# Side-chain replacements in a minibinder for a TetR family regulator

Target, a bacterial transcriptional regulator of the TetR family: MTTQEEKTRRAELITAASRLFKEQGYERTTVRDLAQAVGMQSGSLFYHFRTKEEMLVAVMAAGIGELTDRLEEALAEAKTPLEKLKTVFRVHLDTLLGDDKGALSVLLYEWPSLSDKARTELIKLRDAYERDWQQVLDEAAAAGLVHSDTRLLRKLLLGGLHWTIQWYKADGSSSPKELADRMLELVLKK

Starting binder, 65 residues: MSSFLFYFLKSYSLYQLYKEIREALRESGSDKSAEDELKELLSPEDFKIFKKGLAFFNLMEFFFS

This is the structural model for those sequences.
């Protein structure tokens, strides 16, 4: 098996694991279920992942990575501090509130299934995502768009954006992108 | 107390109980589902309150831990 074939098989396994963890939960999903879902031989699954927890970490890491990639791709096209601000709000809400809760779905329901050690690995990926957020807020503050206490502001904004998961209705009058724009307007300096 | 505050505080308390059950099962080496244990322990109404808050509290733990 070539290195590219190994990457393709690993990505297929992560995709199948993500679906099964969403459908039946982490605890109820067996190694046999995962192997059957991708048509792997006995033992081939462990060539890619030593434990079920490693698979869960890989699924969650893939989700955080997709969120970060979407943000960085969108930021590369943004020219001004205001455009970058709109981008961080829009990408975050689009990911959280999108049709199947997107890339973060398994994380949203299985975070407590991880050991402390496994959580530490994913927290490093979270910190990289939040670093992008912080840089955007710092640039916006330097441009006079938002208040200068950007570390506190980031916590306030992410907390508020996270709360939308409790009350946002997909069949309502606002798309996630439209809601993101409206929430940003509330925090821009007048 | 408003009904929002009542359900939020109860949901938070049930989320904390869920975390304690998960840790206990992990320490004992059990592969039982903490969610199933909580469903058995709680009334149907309280279990629904727990479930409504689960994703939000997990997300908050991820981003603010």
């Amino acid at each position: 098996m070539t290195t590219q074939e190994e990457k393709t098989r690993r990505a297929e396994l992560i995709t199948a694991a993500s679906r099964l963890f969403k459908e039946q939960g982490y605890e109820r999903t067996t190694v046999r279920d995962l192997a059957q879902a991708v048509g792997m031989q006995s033992g081939s699954l462990f060539y890619h992942f030593r434990t079920k927890e490693e698979m869960l970490v890989a699924v969650m890491a893939a989700g955080i990575g997709e969120l970060t990639d979407r943000l960085e791709e969108a930021l590369a096209e943004a020219k001004t501090p205001l455009e970058k601000l709109k981008t961080v709000f829009r990408v975050h809400l689009d990911t959280l509130l999108g049709d199947d809760k997107g890339a973060l779905s398994v994380l949203l329901y299985e975070w407590p299934s991880l050991s402390d050690k496994a959580r530490t690995e994913l927290i490093k990926l979270r910190d990289a995502y939040e670093r992008d957020w912080q840089q955007v807020l710092d640039e916006a503050a330097a441009a006079g768009l938002v208040h200068s206490d950007t570390r506190l502001l980031r916590k306030l904004l992410l907390g508020g954006l996270h709360w939308t998961i409790q009350w946002y209705k997909a069949d309502g009058s606002s798309s996630p992108k439209e809601l993101a724009d409206r929430m940003l307007e509330l925090v821009l300096k007048k | 107390m408003s009904s929002f505050l009542f359900y939020f505080l109860k949901s938070y308390s049930l989320y904390q109980l869920y975390k304690e059950i998960r840790e206990a099962l992990r320490e004992s080496g059990s592969d039982k589902s903490a969610e199933d244990e909580l469903k058995e322990l709680l009334s149907p109404e309280d279990f629904k309150i727990f479930k409504k808050g689960l994703a939000f509290f997990n997300l908050m733990e991820f981003f603010f831990s």

The target site is mostly helical. It includes a stretch from L107 to S115, a run from R119 to E130, another from K155 to Q166, and the charged pair E27 and R28. All structures and binding effects described here are computed, and none has been measured.

Each round modifies the parent, the best design so far, and is judged against it. Residues numbered above 65 belong to the target; lower numbers belong to the binder unless marked otherwise.

## Round 1: Y15->N + Y18->W + L59->I + E61->L

These replacements in helices 1 and 3 are predicted to impair binding. The model places neither the starting design nor the variant reliably on the target, so contacts cannot explain the difference. The starting design remains the parent.

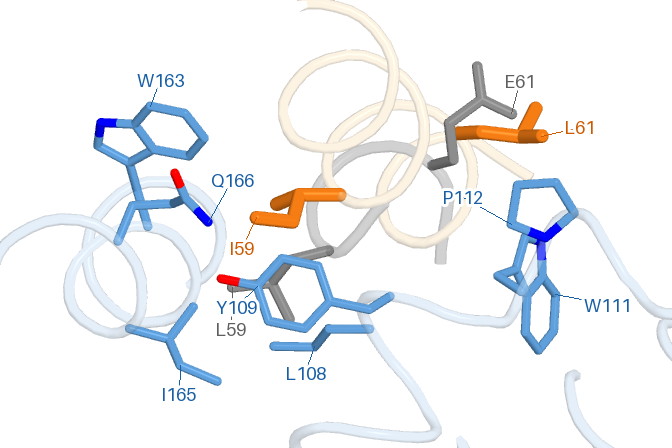
L59->I + E61->L near target L108, W111 and I165, with old side chains gray, new ones orange and target residues blue. The close-ups each come from a single predicted structure, whose polar contacts are dashed; the text counts only contacts that most of the models share.

## Round 2: L54->I + N58->S

With this pair in helix 3, the binder is predicted to bind better. A defined pose now emerges: I54 rests against target Y109, while S58 touches L108 and W111 and hydrogen-bonds to the L108 backbone. A short hydroxyl side chain plausibly lets the helix approach closely, though the two contributions cannot be separated. This variant becomes the parent.

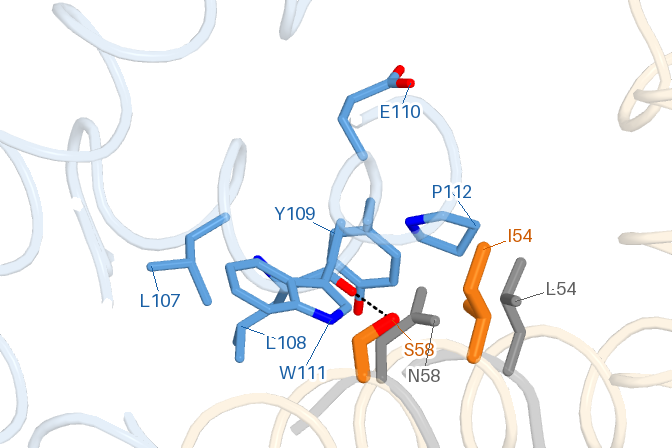
L54->I + N58->S beside the target stretch from L107 to P112.

## Round 3: Q16->S

Shortening this helix 1 residue leaves predicted binding about the same. Neither glutamine nor serine makes lasting contact with the target, which probably explains the indifference. Q16 stays.

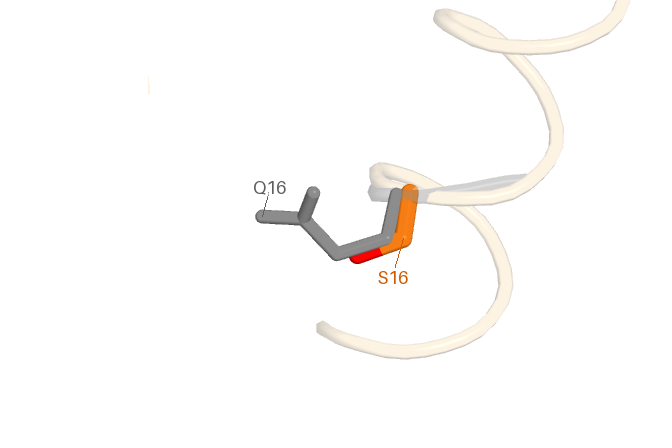
Q16->S, with no target residue near enough to draw.

## Round 4: Y15->F

The phenylalanine variant comes out level in the prediction. Either ring lies against target P112 from helix 1, suggesting that the tyrosine hydroxyl adds little. Nearby, R22 takes over from K19 in touching P112. The parent is unchanged.

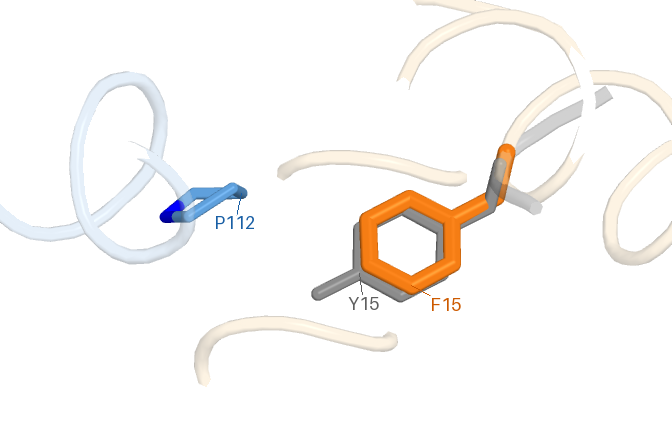
Y15->F next to target P112.

## Round 5: K52->R

Arginine here in helix 3 makes no clear difference to predicted binding. Lysine leans on target Q166, whereas arginine hydrogen-bonds to the backbone of I165 and Y168. Y7 gains a bond to the Q166 backbone, but F63 loses its backbone bond to R126, so gains and losses may cancel. K52 stays.

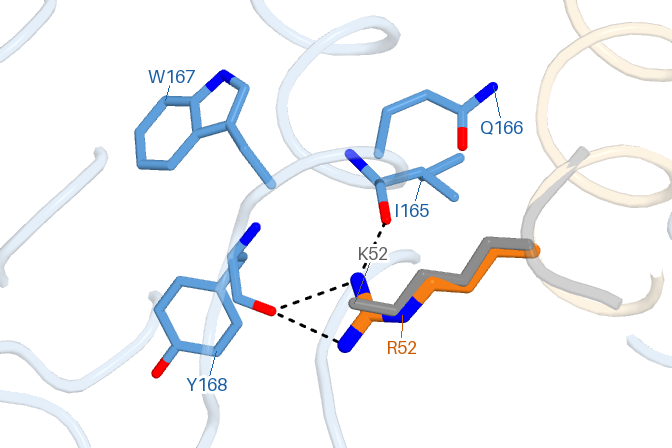
K52->R beside target I165, Q166 and Y168.

## Round 6: K51->M

The binder is about as likely to bind as before, by the model. Lysine in helix 3 only grazes target Y109, while methionine settles against the ring. The added nonpolar contact brings no evident benefit and is not carried forward.

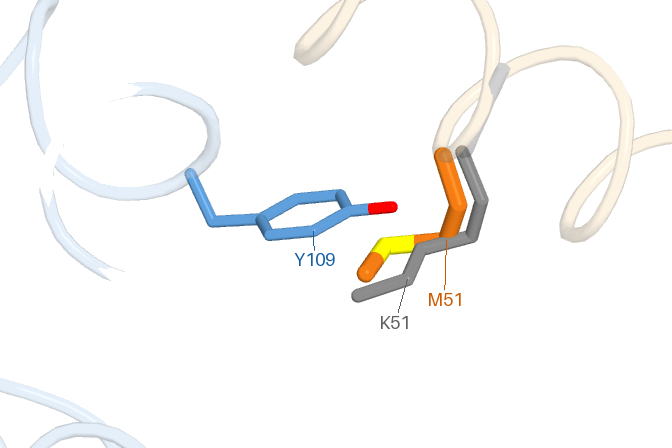
K51->M next to target Y109.

## Round 7: F62->N

This variant is predicted to bind far worse. In the parent, F62 reaches from helix 3 into a pocket formed by target I64, L107, W111, L122 and R126, and its backbone hydrogen-bonds to R126. With asparagine, no reliable pose remains. A small amide is presumably a poor filling for this largely nonpolar space, and F62 stays.

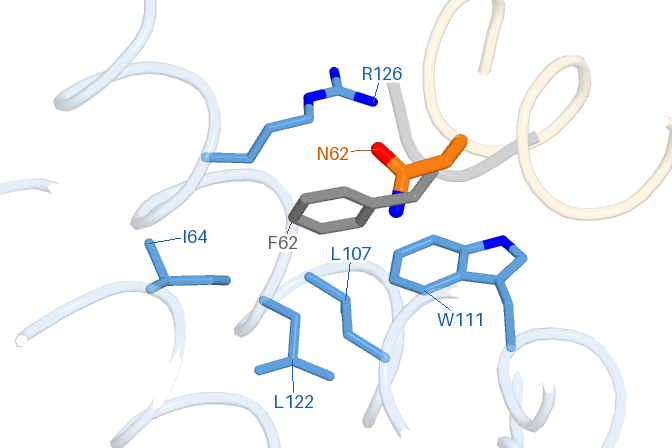
F62->N among target I64, L107, W111, L122 and R126.

## Round 8: F62->G

Glycine also comes out far behind in the prediction, again without a defined pose. It introduces no polar side chain, so the likely common cause is loss of the ring from the pocket. Glycine may destabilize the helix as well. The parent stands.

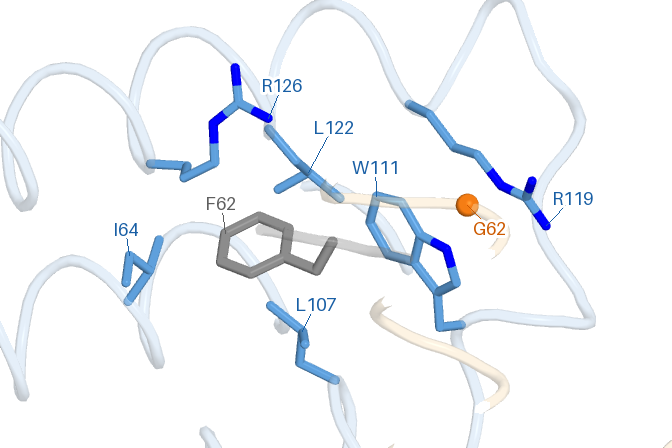
F62->G laid onto the parent's pose, near target I64, L107, W111 and R126.

## Round 9: Y15->N + K52->L

Together these leave predicted binding essentially unchanged. The pose shifts: N15 gives up the tyrosine's contact with target P112, and position 52 moves from Q166 to W163. Y7 and F8 lose their contacts with Q166 and W163, while R22 and I54 pick up P112. The interface seems able to compensate, but neither replacement is kept.

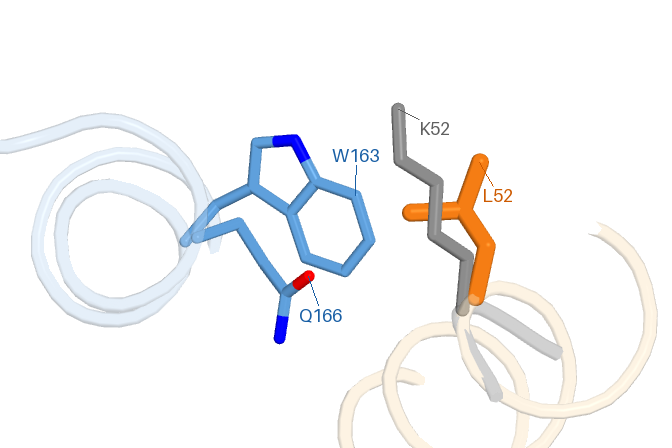
K52->L near target W163 and Q166, with the parent laid onto the new pose.

## Round 10: L59->S

Serine neither improves nor impairs predicted binding appreciably. Leucine in helix 3 contacts target L96, L108 and H162; serine instead hydrogen-bonds to H162. Neighboring S58 slides toward Y109 and P112, and E61 loses its bond to W111. The new polar contact may offset the lost packing. L59 stays.

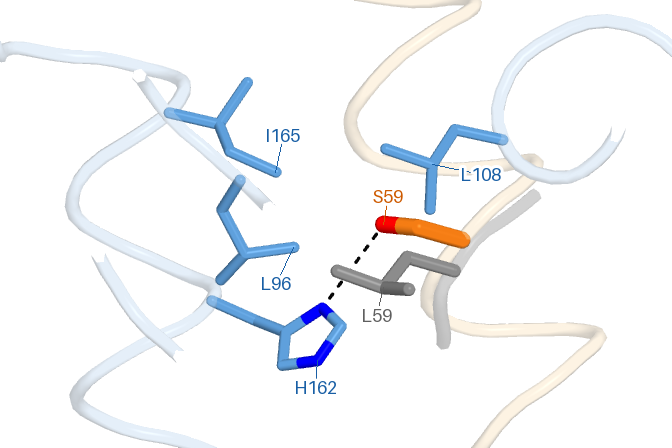
L59->S among target L96, L108, H162 and I165.

## Round 11: A55->P

Proline is predicted to improve binding. Alanine touches only target Y109, whereas the proline ring reaches L108 too. Elsewhere, Y18 replaces R22 in bonding to S113, R26 meets S115, and Y7 leaves Q166. Proline usually disrupts a helix, but here its compact nonpolar ring seems to suit the surface well enough to outweigh any cost. This is the new parent.

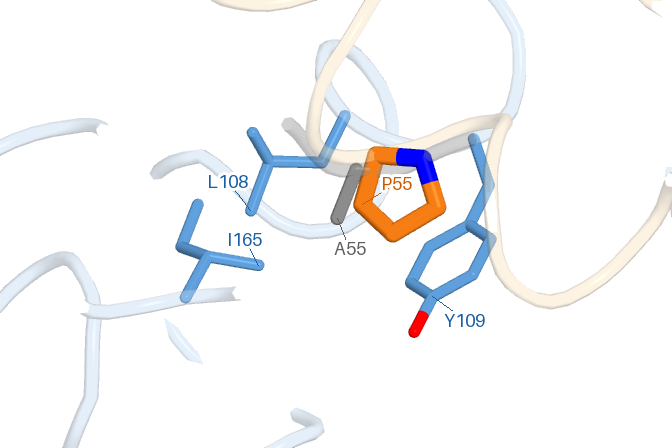
A55->P beside target L108, Y109 and I165.

## Round 12: F63->N

The asparagine variant is less likely to bind, by the model. Near the end of helix 3, F63 spans target H92, R126, Y129, E130 and H162. Asparagine offers only a hydrogen bond to H162, and the pose shifts, taking Y18 and K19 off P112. The polar bond apparently cannot replace such broad ring packing, so F63 stays.

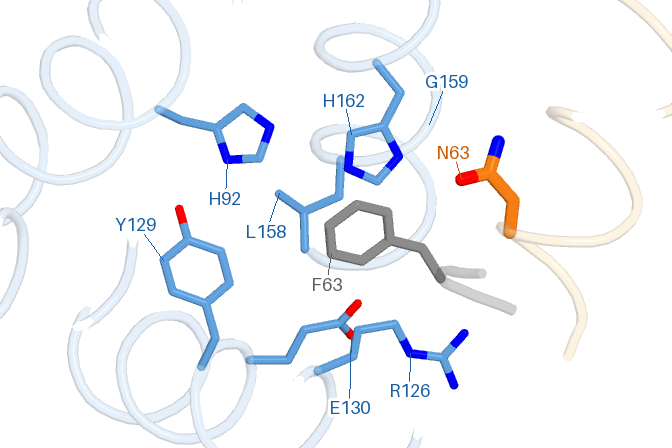
F63->N among target H92, R126, Y129, E130 and H162.

## Round 13: P55->D

Aspartate is predicted to impair binding severely. The model no longer finds a dependable pose. Alanine and proline both fit against this patch around target L108 and Y109, suggesting that the trouble is burying a charge on a nonpolar surface. P55 is retained.

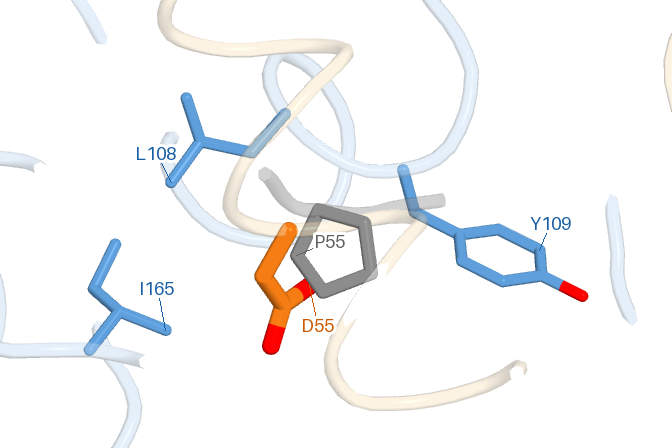
P55->D beside target L108, Y109 and I165.

## Round 14: K19->Y + R22->F + F56->Q + F62->E

This combination comes out far behind in the prediction. With the pose goes any evidence of the parent's contacts: K19 on target P112, the R22 salt bridge to target E27, F56 on W163 and Q166, and F62 in its pocket. Rounds 7 and 8 suggest that losing F62 could suffice, but the individual effects are unresolved. None is kept.

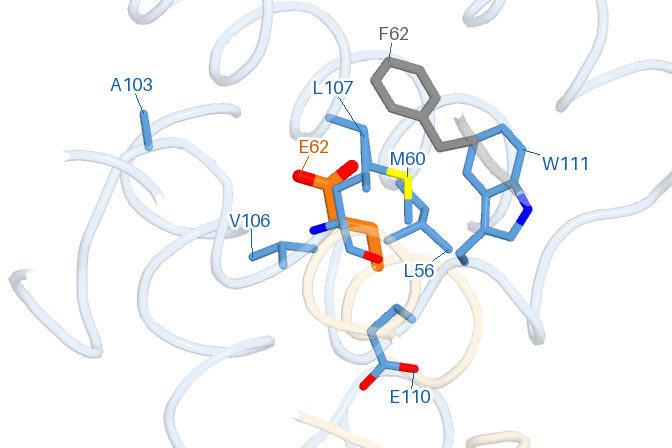
F62->E laid onto the parent's pose, near target M60, V106, L107 and W111.

## Round 15: L59->F

With the larger side chain, the binder is predicted to bind worse. Leucine lies against target L96, L108, H162 and I165; phenylalanine keeps H162 but otherwise turns to G159. Helix 1 also loses contacts with P112 and S113. Since serine is tolerated here, excess bulk is the likelier problem. L59 stays.

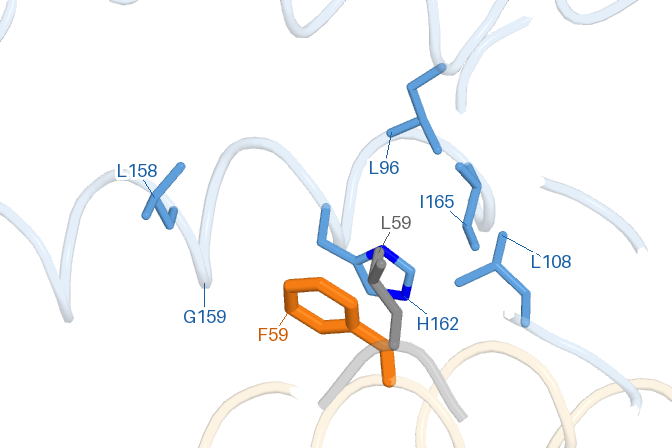
L59->F among target L96, L108, G159, H162 and I165.

## Round 16: R22->H

Histidine makes the design far more likely to bind, by the model. From helix 1, arginine forms a salt bridge with target E27 and a hydrogen bond to the S113 backbone. Histidine gives up the salt bridge, nestles against target E27, P112 and S113, and also hydrogen-bonds to S113. F62 gains contact with I123. A compact ring may fit this recess better than a long flexible chain, although the contacts do not fully explain so large a gain. H22 enters the parent.

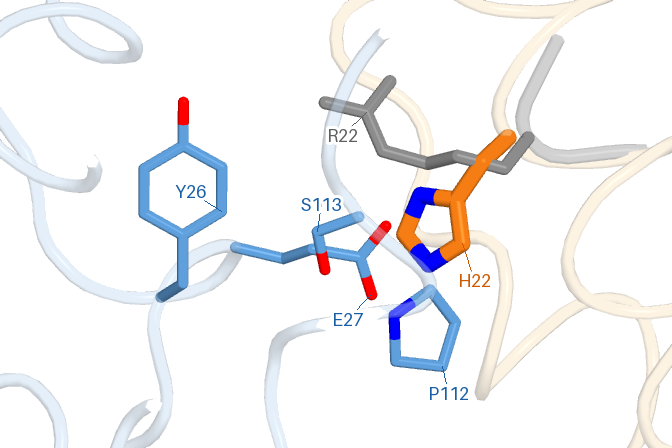
R22->H beside target E27, P112 and S113.

## Round 17: L25->K + S33->N + E40->K + M60->Q

This set comes out ahead in the prediction. In helix 1, K25 forms a salt bridge with target E27, where leucine had no stable contact. In the following loop, N33 gives up serine's hydrogen bond to target E27 and only brushes it and target R28. Position 40 in helix 2 has no lasting contact before or after. In helix 3, Q60 hydrogen-bonds to H162, which methionine merely touched. The new polar pairings could explain the gain, but no replacement is tested alone. All are carried forward.

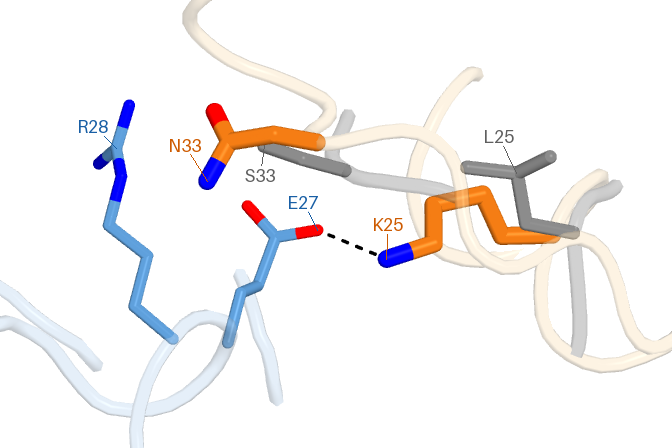
L25->K + S33->N near target E27 and R28.

## The resulting design

The best design combines R22->H + L25->K + S33->N + E40->K + L54->I + P55 from round 11 + N58->S + M60->Q. It has a confidently modelled interface and is predicted to bind far better than the starting design.

Final sequence: MSSFLFYFLKSYSLYQLYKEIHEAKRESGSDKNAEDELKKLLSPEDFKIFKKGIPFFSLQEFFFS

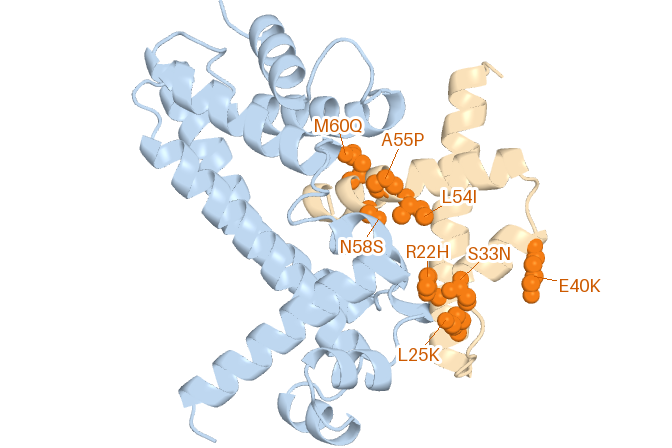
The final complex, with the target pale blue, the binder pale orange and side chains that differ from the start as orange spheres.

## What the target asks of a binder

The predictions favor an interface carried by helix 3. Position 62 calls for a large nonpolar ring in the pocket around target L107, W111 and R126, and position 63 for another against H92, Y129 and H162. Position 55 suits a compact nonpolar residue, with proline the best of those tried. I54 and S58, favored as a pair, meet the L108 to W111 stretch, while F56 lies against H162, W163 and Q166.

On helix 1, the model prefers histidine to arginine at 22, beside target P112 and S113. Lysine at 25 facing target E27 and glutamine at 60 facing H162 are favored as part of a group. Positions 15, 16, 51 and 52 tolerate the alternatives tried in rounds 3 to 9.

The predictions argue against small or polar residues at 62, asparagine at 63, a negative charge at 55, and a bulky ring at 59, where leucine or serine fits.